# Designing a minibinder for a Typhavirus AAA-ATPase

The target is an AAA-ATPase from Typhavirus, possibly a single domain of the full protein. Its site combines an exposed β-strand near the N-terminus with a neighbouring, largely hydrophobic helical surface.

Target sequence: MGVVTLTGDRQAGKTHAALAVLALDAMTGHKCVYQGWDLTVATDVYRSVERLIPRDMVAKSYRARGEQRIELFNGGSVWFRSHRQSPITAGVHTYVVDDWLSGWLPAEVLDLPHVYVVESSAEVDQ

Starting binder, 72 residues: MSRHTRIDLSDLAEALSEFLDEYKGDDVDDVVDEMKDFLARNKSRYPFNEDEVKIAIAIAYLLVVLRKERRR

Predicted complex (target, then binder):
Amino acid sequence: MGVVTLTGDRQAGKTHAALAVLALDAMTGHKCVYQGWDLTVATDVYRSVERLIPRDMVAKSYRARGEQRIELFNGGSVWFRSHRQSPITAGVHTYVVDDWLSGWLPAEVLDLPHVYVVESSAEVDQ
Amino acid sequence: MSRHTRIDLSDLAEALSEFLDEYKGDDVDDVVDEMKDFLARNKSRYPFNEDEVKIAIAIAYLLVVLRKERRR
């Protein structure tokens, strides 16, 4: 598929759009990964995605820092990682990364079917 | 596979605003299909590509969830 970069003038809007993609792709039965700046950011994203997914679809939710993930009854999942953790790519359909990680994006992630980059720049910056 | 697309979320705002004005329900289970139908009916006004449609649907879902949580 390819890489989709989300742009716009509101950082929160871009992040929320990416979180919604993770939730809906997982609800479709896909394995999804979020890779963020650190474990605090990854935990915040984990909690936000958990709120978007209907509780009756959630088979297990793992809240331990560094090992956070949501597993759905339909086989979909969302995994939450910091930039210091190795990427998870086996079987992954959807991968969301923060823009300040784009210079460190592993080649194996770029080959995944759906990669979303949340760009940090909000202004026309050419 | 080597496709790179940039989506400015502000380009989706008018469609999202119009969808939320039309879709008054709180049923999050219907939002994905309702937004798909809305975009199909309005393709001439919002000729979004496949990636834009996917992002717009995701944002519509989020906004309905948030609207449901904010009701009093």
């Amino acid at each position: 598929m390819g890489v989709v970069t989300l742009t716009g003038d509101r950082q929160a809007g871009k992040t929320h759009a990416a979180l919604a993609v993770l939730a809906l792709d997982a609800m479709t039965g896909h394995k999804c990964v979020y890779q963020g700046w650190d474990l605090t950011v990854a935990t915040d994203v984990y909690r936000s995605v958990e709120r978007l997914i209907p509780r009756d679809m959630v088979a297990k939710s793992y809240r331990a820092r560094g090992e956070q993930r949501i597993e759905l009854f339909n086989g979909g999942s969302v995994w939450f990682r910091s930039h210091r953790q190795s990427p998870i790519t086996a079987g992954v359909h959807t991968y969301v990364v923060d823009d300040w990680l784009s210079g460190w994006l592993p080649a194996e992630v770029l080959d995944l079917p759906h990669v979303y980059v949340v760009e940090s720049s909000a202004e026309v910056d050419q | 596979m080597s496709r790179h697309t940039r989506i400015d979320l502000s380009d989706l705002a008018e469609a999202l605003s119009e969808f939320l004005d039309e879709y008054k329900g709180d049923d999050v289970d219907d939002v994905v299909d309702e937004m798909k139908d809305f975009l199909a009916r309005n393709k001439s006004r919002y000729p979004f590509n496949e990636d834009e449609v996917k992002i717009a649907i995701a944002i519509a879902y989020l906004l309905v969830v948030l609207r449901k949580e904010r009701r009093r």

The binder's strand pairs with target Val3, Thr5 and Thr7 through backbone hydrogen bonds, while its third helix lies across the helical surface. All structures here are computed, and the effect of each change is judged from how a prediction model rates the interface, without any measurement. Each variant is built on the best design so far, called the template, and compared with it.

## The paired strand and the helix beside it

T5L+I7S+L9N+Y61V alters both parts of the interface. Binder Thr5, Ile7 and Leu9 hydrogen-bond to the target strand, the latter two also packing against target Val4 and Lys14, respectively. Binder Tyr61 covers target Leu24, Met27 and Leu52 and bonds to the Leu52 backbone. The variant scores far below the template. It has no reliable pose, plausibly because so much hydrophobic surface disappears at once.

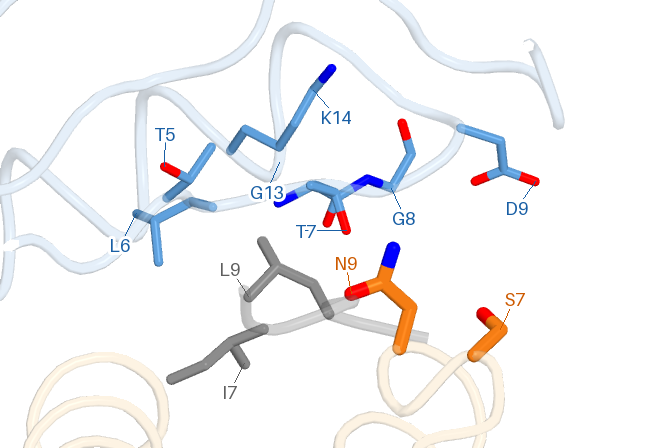
L9N and I7S, overlaid on the template's pose near target Thr5, Thr7 and Lys14, with old side chains gray, new ones orange and target residues blue. Each close-up shows one of several predicted models, with close polar atoms joined by dashes; the text goes by what most predictions agree on, which may be fewer bonds.

In E50R+A58G, binder Glu50 has no steady partner, whereas Ala58 rests on target Ala20 and Val21. The predicted effect is strongly negative. Binder Arg50 finds no partner either, Gly58 only grazes the target, and Val32 loses target Leu24. Glycine removes a packing methyl group and tends to destabilize helices, making it the likelier cause, though the charge reversal may contribute.

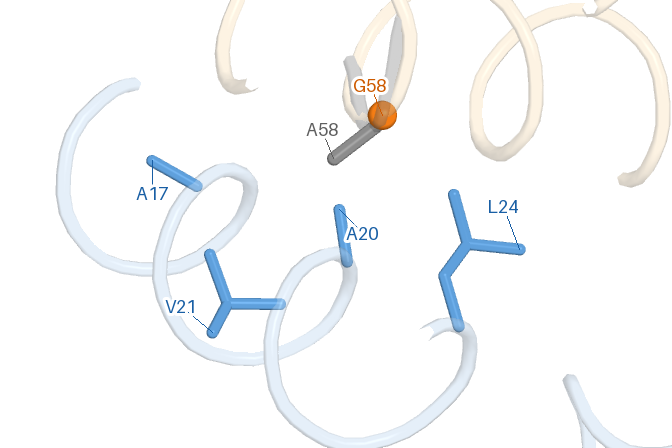
A58G beside target Ala17, Ala20, Val21 and Leu24.

R6S+I7Q+L9M+K54M replaces the binder's packing residues Ile7 and Leu9 along with two charged ones: Arg6 forms a salt bridge with target Glu119, and Lys54 forms one with target Asp25 while contacting target Tyr116. Predicted binding is much weaker. The binder cannot be placed with confidence, perhaps because it gives up both salt bridges while position 7 turns polar.

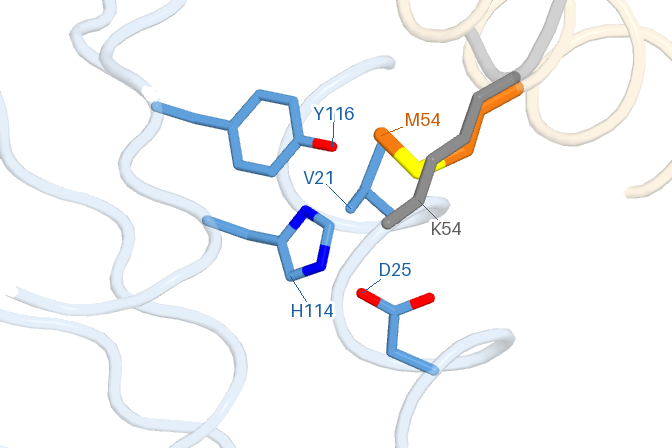
K54M, overlaid on the template's pose near target Val21, Asp25 and Tyr116.

S2R+S10N+A13K+L62F changes binder Ser2, which brushes target Met1, and Leu62, which packs against target His16 and Leu52. Binder Ser10 and Ala13 have no steady contacts. This variant is superior by the score and becomes the template. Its Arg2 lies against target Leu110 and bonds to that residue's backbone, Phe62 keeps the leucine's partners, and Asn10 and Lys13 make little or no contact. Binder Leu9 also gains target Ala12. Arginine's reach or the broader aromatic surface could explain the gain.

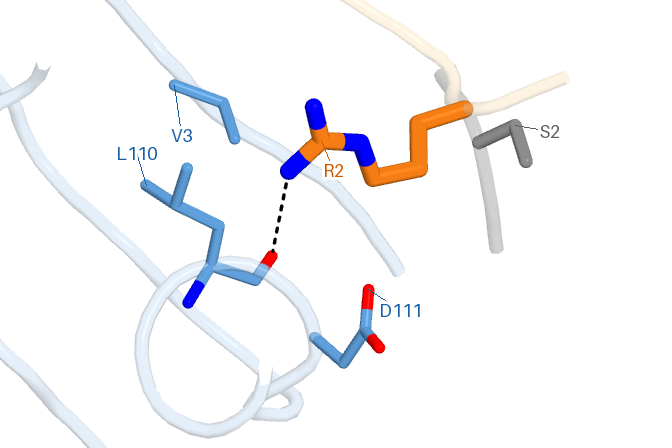
S2R with target Val3, Leu110 and Asp111.

## The surface from target Ala12 to Asp25

H4S+K54Y replaces binder His4, which rests on target Val3, and Lys54, the partner of target Asp25 and Tyr116. The predicted effect is negative. The new Ser4 hardly reaches Val3. Binder Tyr54 meets target Val21 and hydrogen-bonds to Asp25, but loses Tyr116. A neutral hydroxyl may be a poor substitute for a charge opposite aspartate.

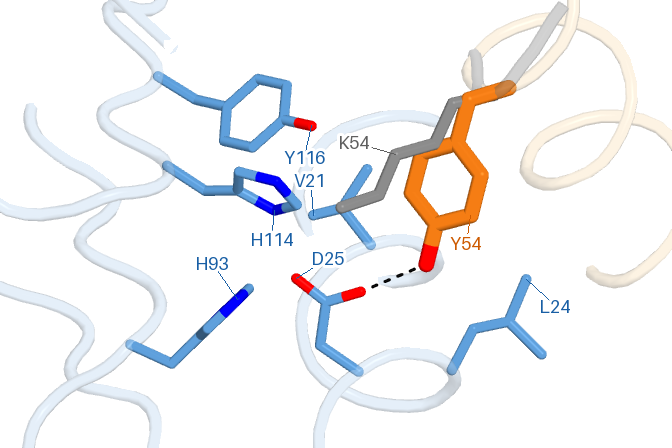
K54Y among target Val21, Asp25 and Tyr116.

H4F+R6Y+L9D+F62L involves the binder residues that contact target Val3 (position 4), Glu119 (6), Ala12 and Lys14 (9), and His16 and Leu52 (62). The result is far inferior by the score, and no trustworthy pose emerges. One suspect is binder Asp9, since taking a carboxylate out of water to fill a leucine's place is costly.

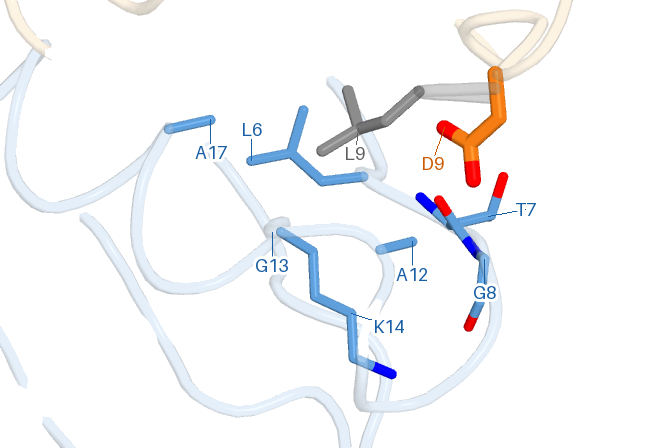
L9D near target Leu6, Ala12 and Lys14.

With H4N+R6K+I55L+Y61L, the binder residues facing target Val3 and Glu119 change again, as do Ile55, which packs against target Leu6 and Tyr116, and Tyr61, which spans target Leu24, Met27 and Leu52. Predicted binding weakens sharply. Binder Leu55 keeps only Leu6, Lys6 lacks the salt bridge, and Asn4 and Leu61 make only glancing contact. The losses probably add up, showing that even conservative exchanges can shed contacts.

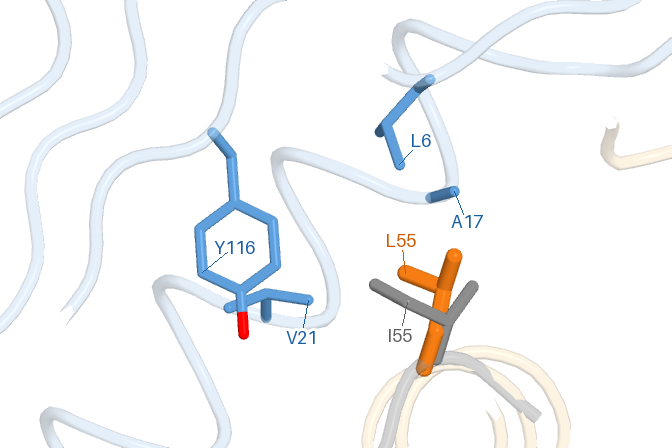
I55L with target Leu6, Val21 and Tyr116.

R3N+D51M+K54Y+Y61W alters binder Arg3, backbone-paired with target Val3, and Asp51, which lies on target Val4, together with Lys54 at target Asp25 and Tyr61 at target Leu52. It scores far below the template. The backbone bond survives, binder Met51 shifts to target Met1, and Trp61 spreads onto target Ala20 and Ala23. However, the Asp25 salt bridge and the hydrogen bond to Leu52 are gone, and wider packing apparently does not compensate.

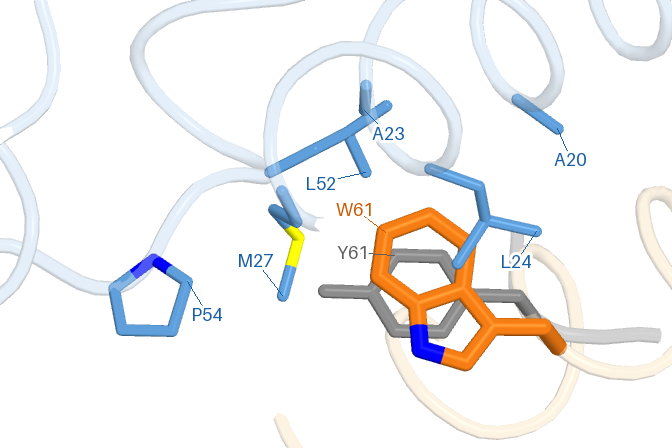
Y61W against target Ala20, Ala23, Leu24, Met27 and Leu52.

L9M+I59L exchanges two hydrophobic binder residues: Leu9, against target Ala12 and Lys14, and Ile59, against target Ala17. Predicted binding is stronger, and both substitutions enter the template. Binder Met9 keeps its partners and adds target Leu6, while Leu59 stays on Ala17. Elsewhere, binder Ile7 also reaches Leu6 and Glu69 forms a salt bridge with target Arg51, although Asp8 loses its bond to target Thr7 and Tyr61 leaves target Met27. Flexible methionine may fit this recess better. If so, its companions in R6S+I7Q+L9M+K54M outweigh that benefit.

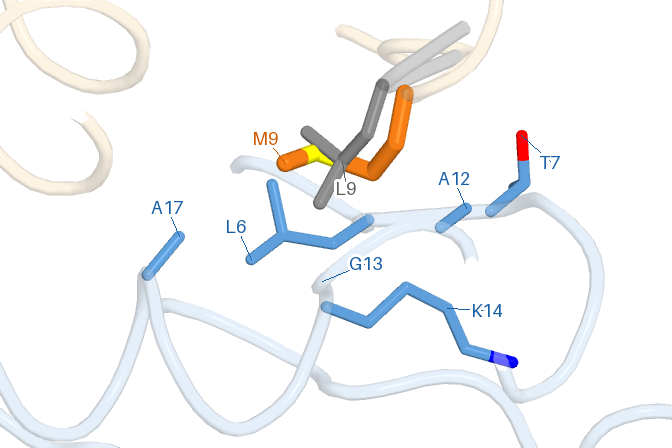
L9M beside target Leu6, Ala12 and Lys14.

## The target strand and the patch around target His16

In R3K+I7V, both original binder residues hydrogen-bond to the target strand, and Ile7 also packs against target Val4 and Leu6. The predicted effect is neutral, so the template stays. Binder Val7 loses Leu6, but the backbone bonds persist, probably because valine, like isoleucine, is β-branched and suits a strand.

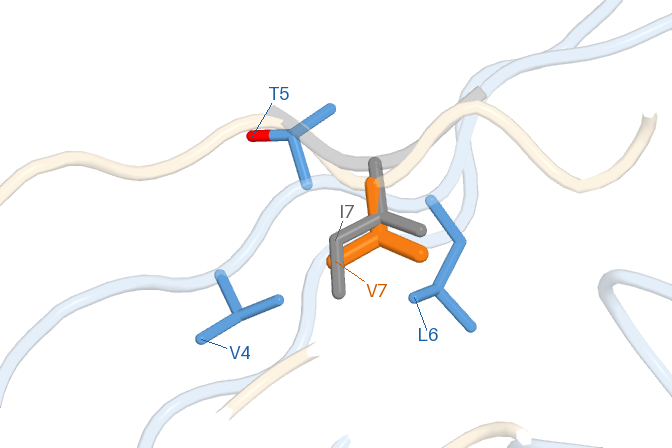
I7V alongside target Val4, Thr5 and Leu6.

R2P+I7V+L59M+F62R repeats that strand substitution and replaces binder Arg2, now bonded to the backbone of target Leu110 and Leu112, Leu59 on target Ala17, and Phe62 on target His16 and Leu52. It scores about level with the template and is not carried forward. Binder Pro2 has no steady contact, Val7 holds both Val4 and Leu6 of the target, Met59 adds His16, and Arg62 hydrogen-bonds to His16 while preserving the packing. Either gains offset losses, or neither Arg2 nor Phe62 is essential.

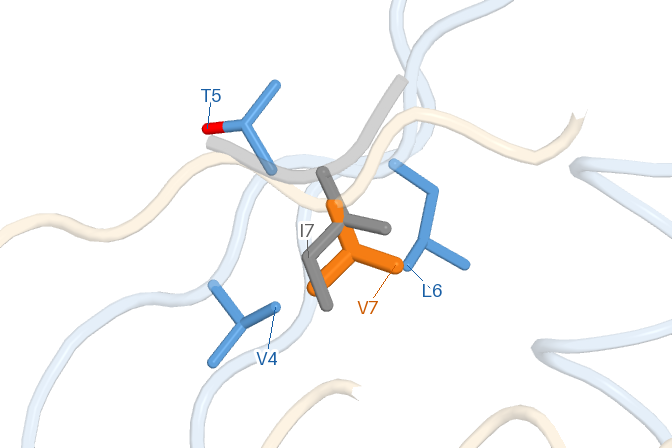
I7V facing target Val4, Thr5 and Leu6.

M9I+N10H+I55W+L59R changes binder Met9 and Ile55, which share target Leu6, along with Asn10, loosely near target Ala12, and Leu59 on target Ala17. The predicted effect is large and negative. Binder Ile9 loses Leu6, His10 settles on Ala12, Trp55 adds target Ala17, Ala18 and Val21, and Arg59 trades its packing for a bond to the Ala12 backbone. The contacts alone do not explain the drop, though crowding or a partly buried charge might.

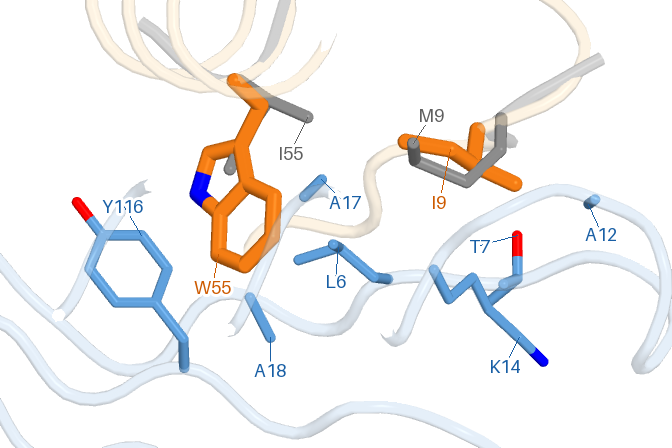
M9I and I55W among target Leu6, Lys14, Ala17 and Tyr116.

H4Y+D51Y+K54N+F62E replaces the binder's partners for target Val3, Val4, Asp25 and His16, respectively. By the score, it is greatly inferior. Both tyrosines keep the earlier packing and binder Glu62 bonds to His16, but Asn54 retains only a hydrogen bond to target Tyr116. The missing salt bridge is a plausible cause, as every variant lacking binder Lys54 falls behind, although none changes it alone.

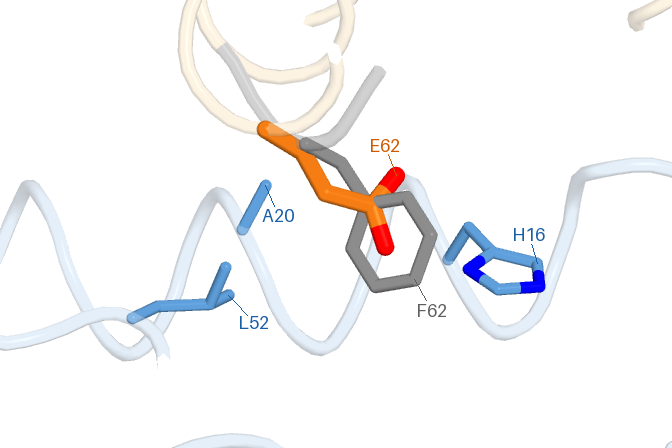
F62E with target His16, Ala20 and Leu52.

## The rim of the interface

D8N+D51A removes two acidic binder residues: Asp8, which skims target Thr7 and Gly8, and Asp51, on target Val4. Predicted binding is essentially unchanged, and the template is retained. Binder Asn8 and Ala51 touch only lightly, while Asn10 gains a hydrogen bond to target Asp9. Neither charge appears necessary.

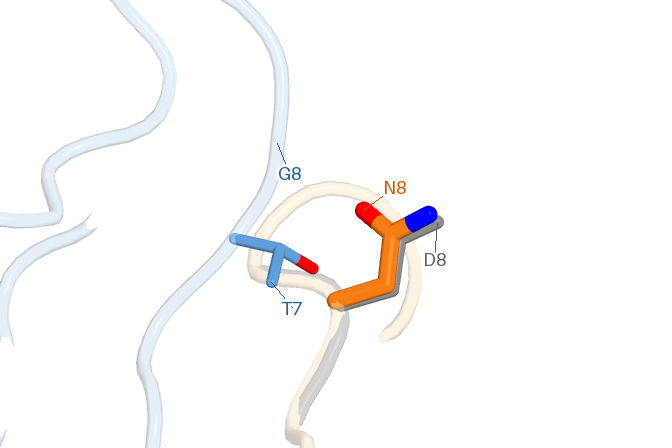
D8N next to target Thr7 and Gly8.

D8E+N10Y+L59Q+F62W combines two lightly engaged binder residues, Asp8 and Asn10, with Leu59 on target Ala17 and Phe62 on target His16 and Leu52. The variant roughly ties with the template, which stays. Binder Glu8, Gln59 and Trp62 hydrogen-bond to target Thr7, Ala12 and His16, respectively, and Tyr10 has no steady partner. The new bonds may merely repay the cost of displacing water.

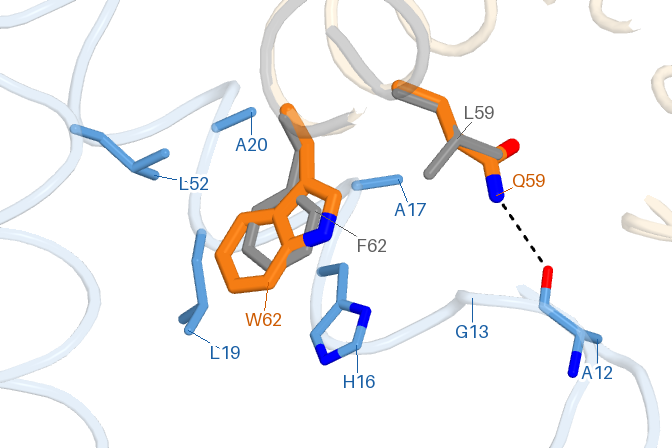
F62W and L59Q near target Ala12, His16, Ala17 and Leu52.

D11A+L66E alters binder Asp11 and Leu66, neither in steady contact with the target. The score hardly moves, and the substitutions are not kept. The new residues also lack partners, which likely explains the indifference.

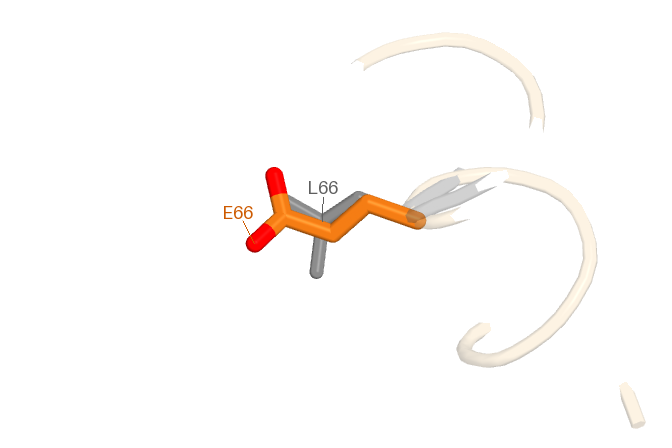
L66E, with no target residue close enough to draw.

## The interface as a whole

The best design by prediction carries S2R+S10N+A13K+L62F and L9M+I59L, and its modelled interface is confident.

Final binder: MRRHTRIDMNDLKEALSEFLDEYKGDDVDDVVDEMKDFLARNKSRYPFNEDEVKIAIALAYFLVVLRKERRR

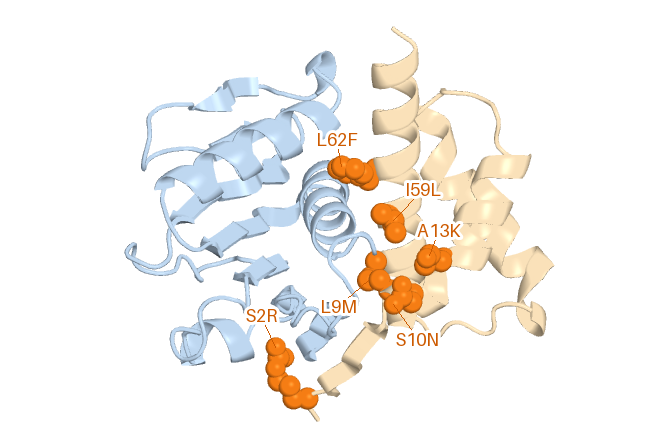
The final complex, with the target pale blue, the binder pale orange and side chains that differ from the start as orange spheres.

Because substitutions come in groups, preferences at single positions remain inferences. The predictions favor a binder whose backbone at positions 3, 5, 7 and 9 pairs with the target strand, with isoleucine or valine at 7, methionine or leucine at 9, and Arg6 facing target Glu119. Along the binder's third helix, they favor Lys54 opposite target Asp25, Ile55 against target Leu6 and Tyr116, a compact Ala58, and Tyr61 both packing against and bonding to target Leu52.

Binder position 59 accepts several uncharged side chains that reach target Ala17, and 62 accepts aromatic residues or arginine across target His16 and Leu52. Binder positions 8, 10, 11 and 66 appear permissive. The predictions disfavor combinations that put polar residues at 7 or 9, glycine at 58, or tryptophan at 55 with arginine at 59, as well as those that give up the binder's Lys54 or Tyr61.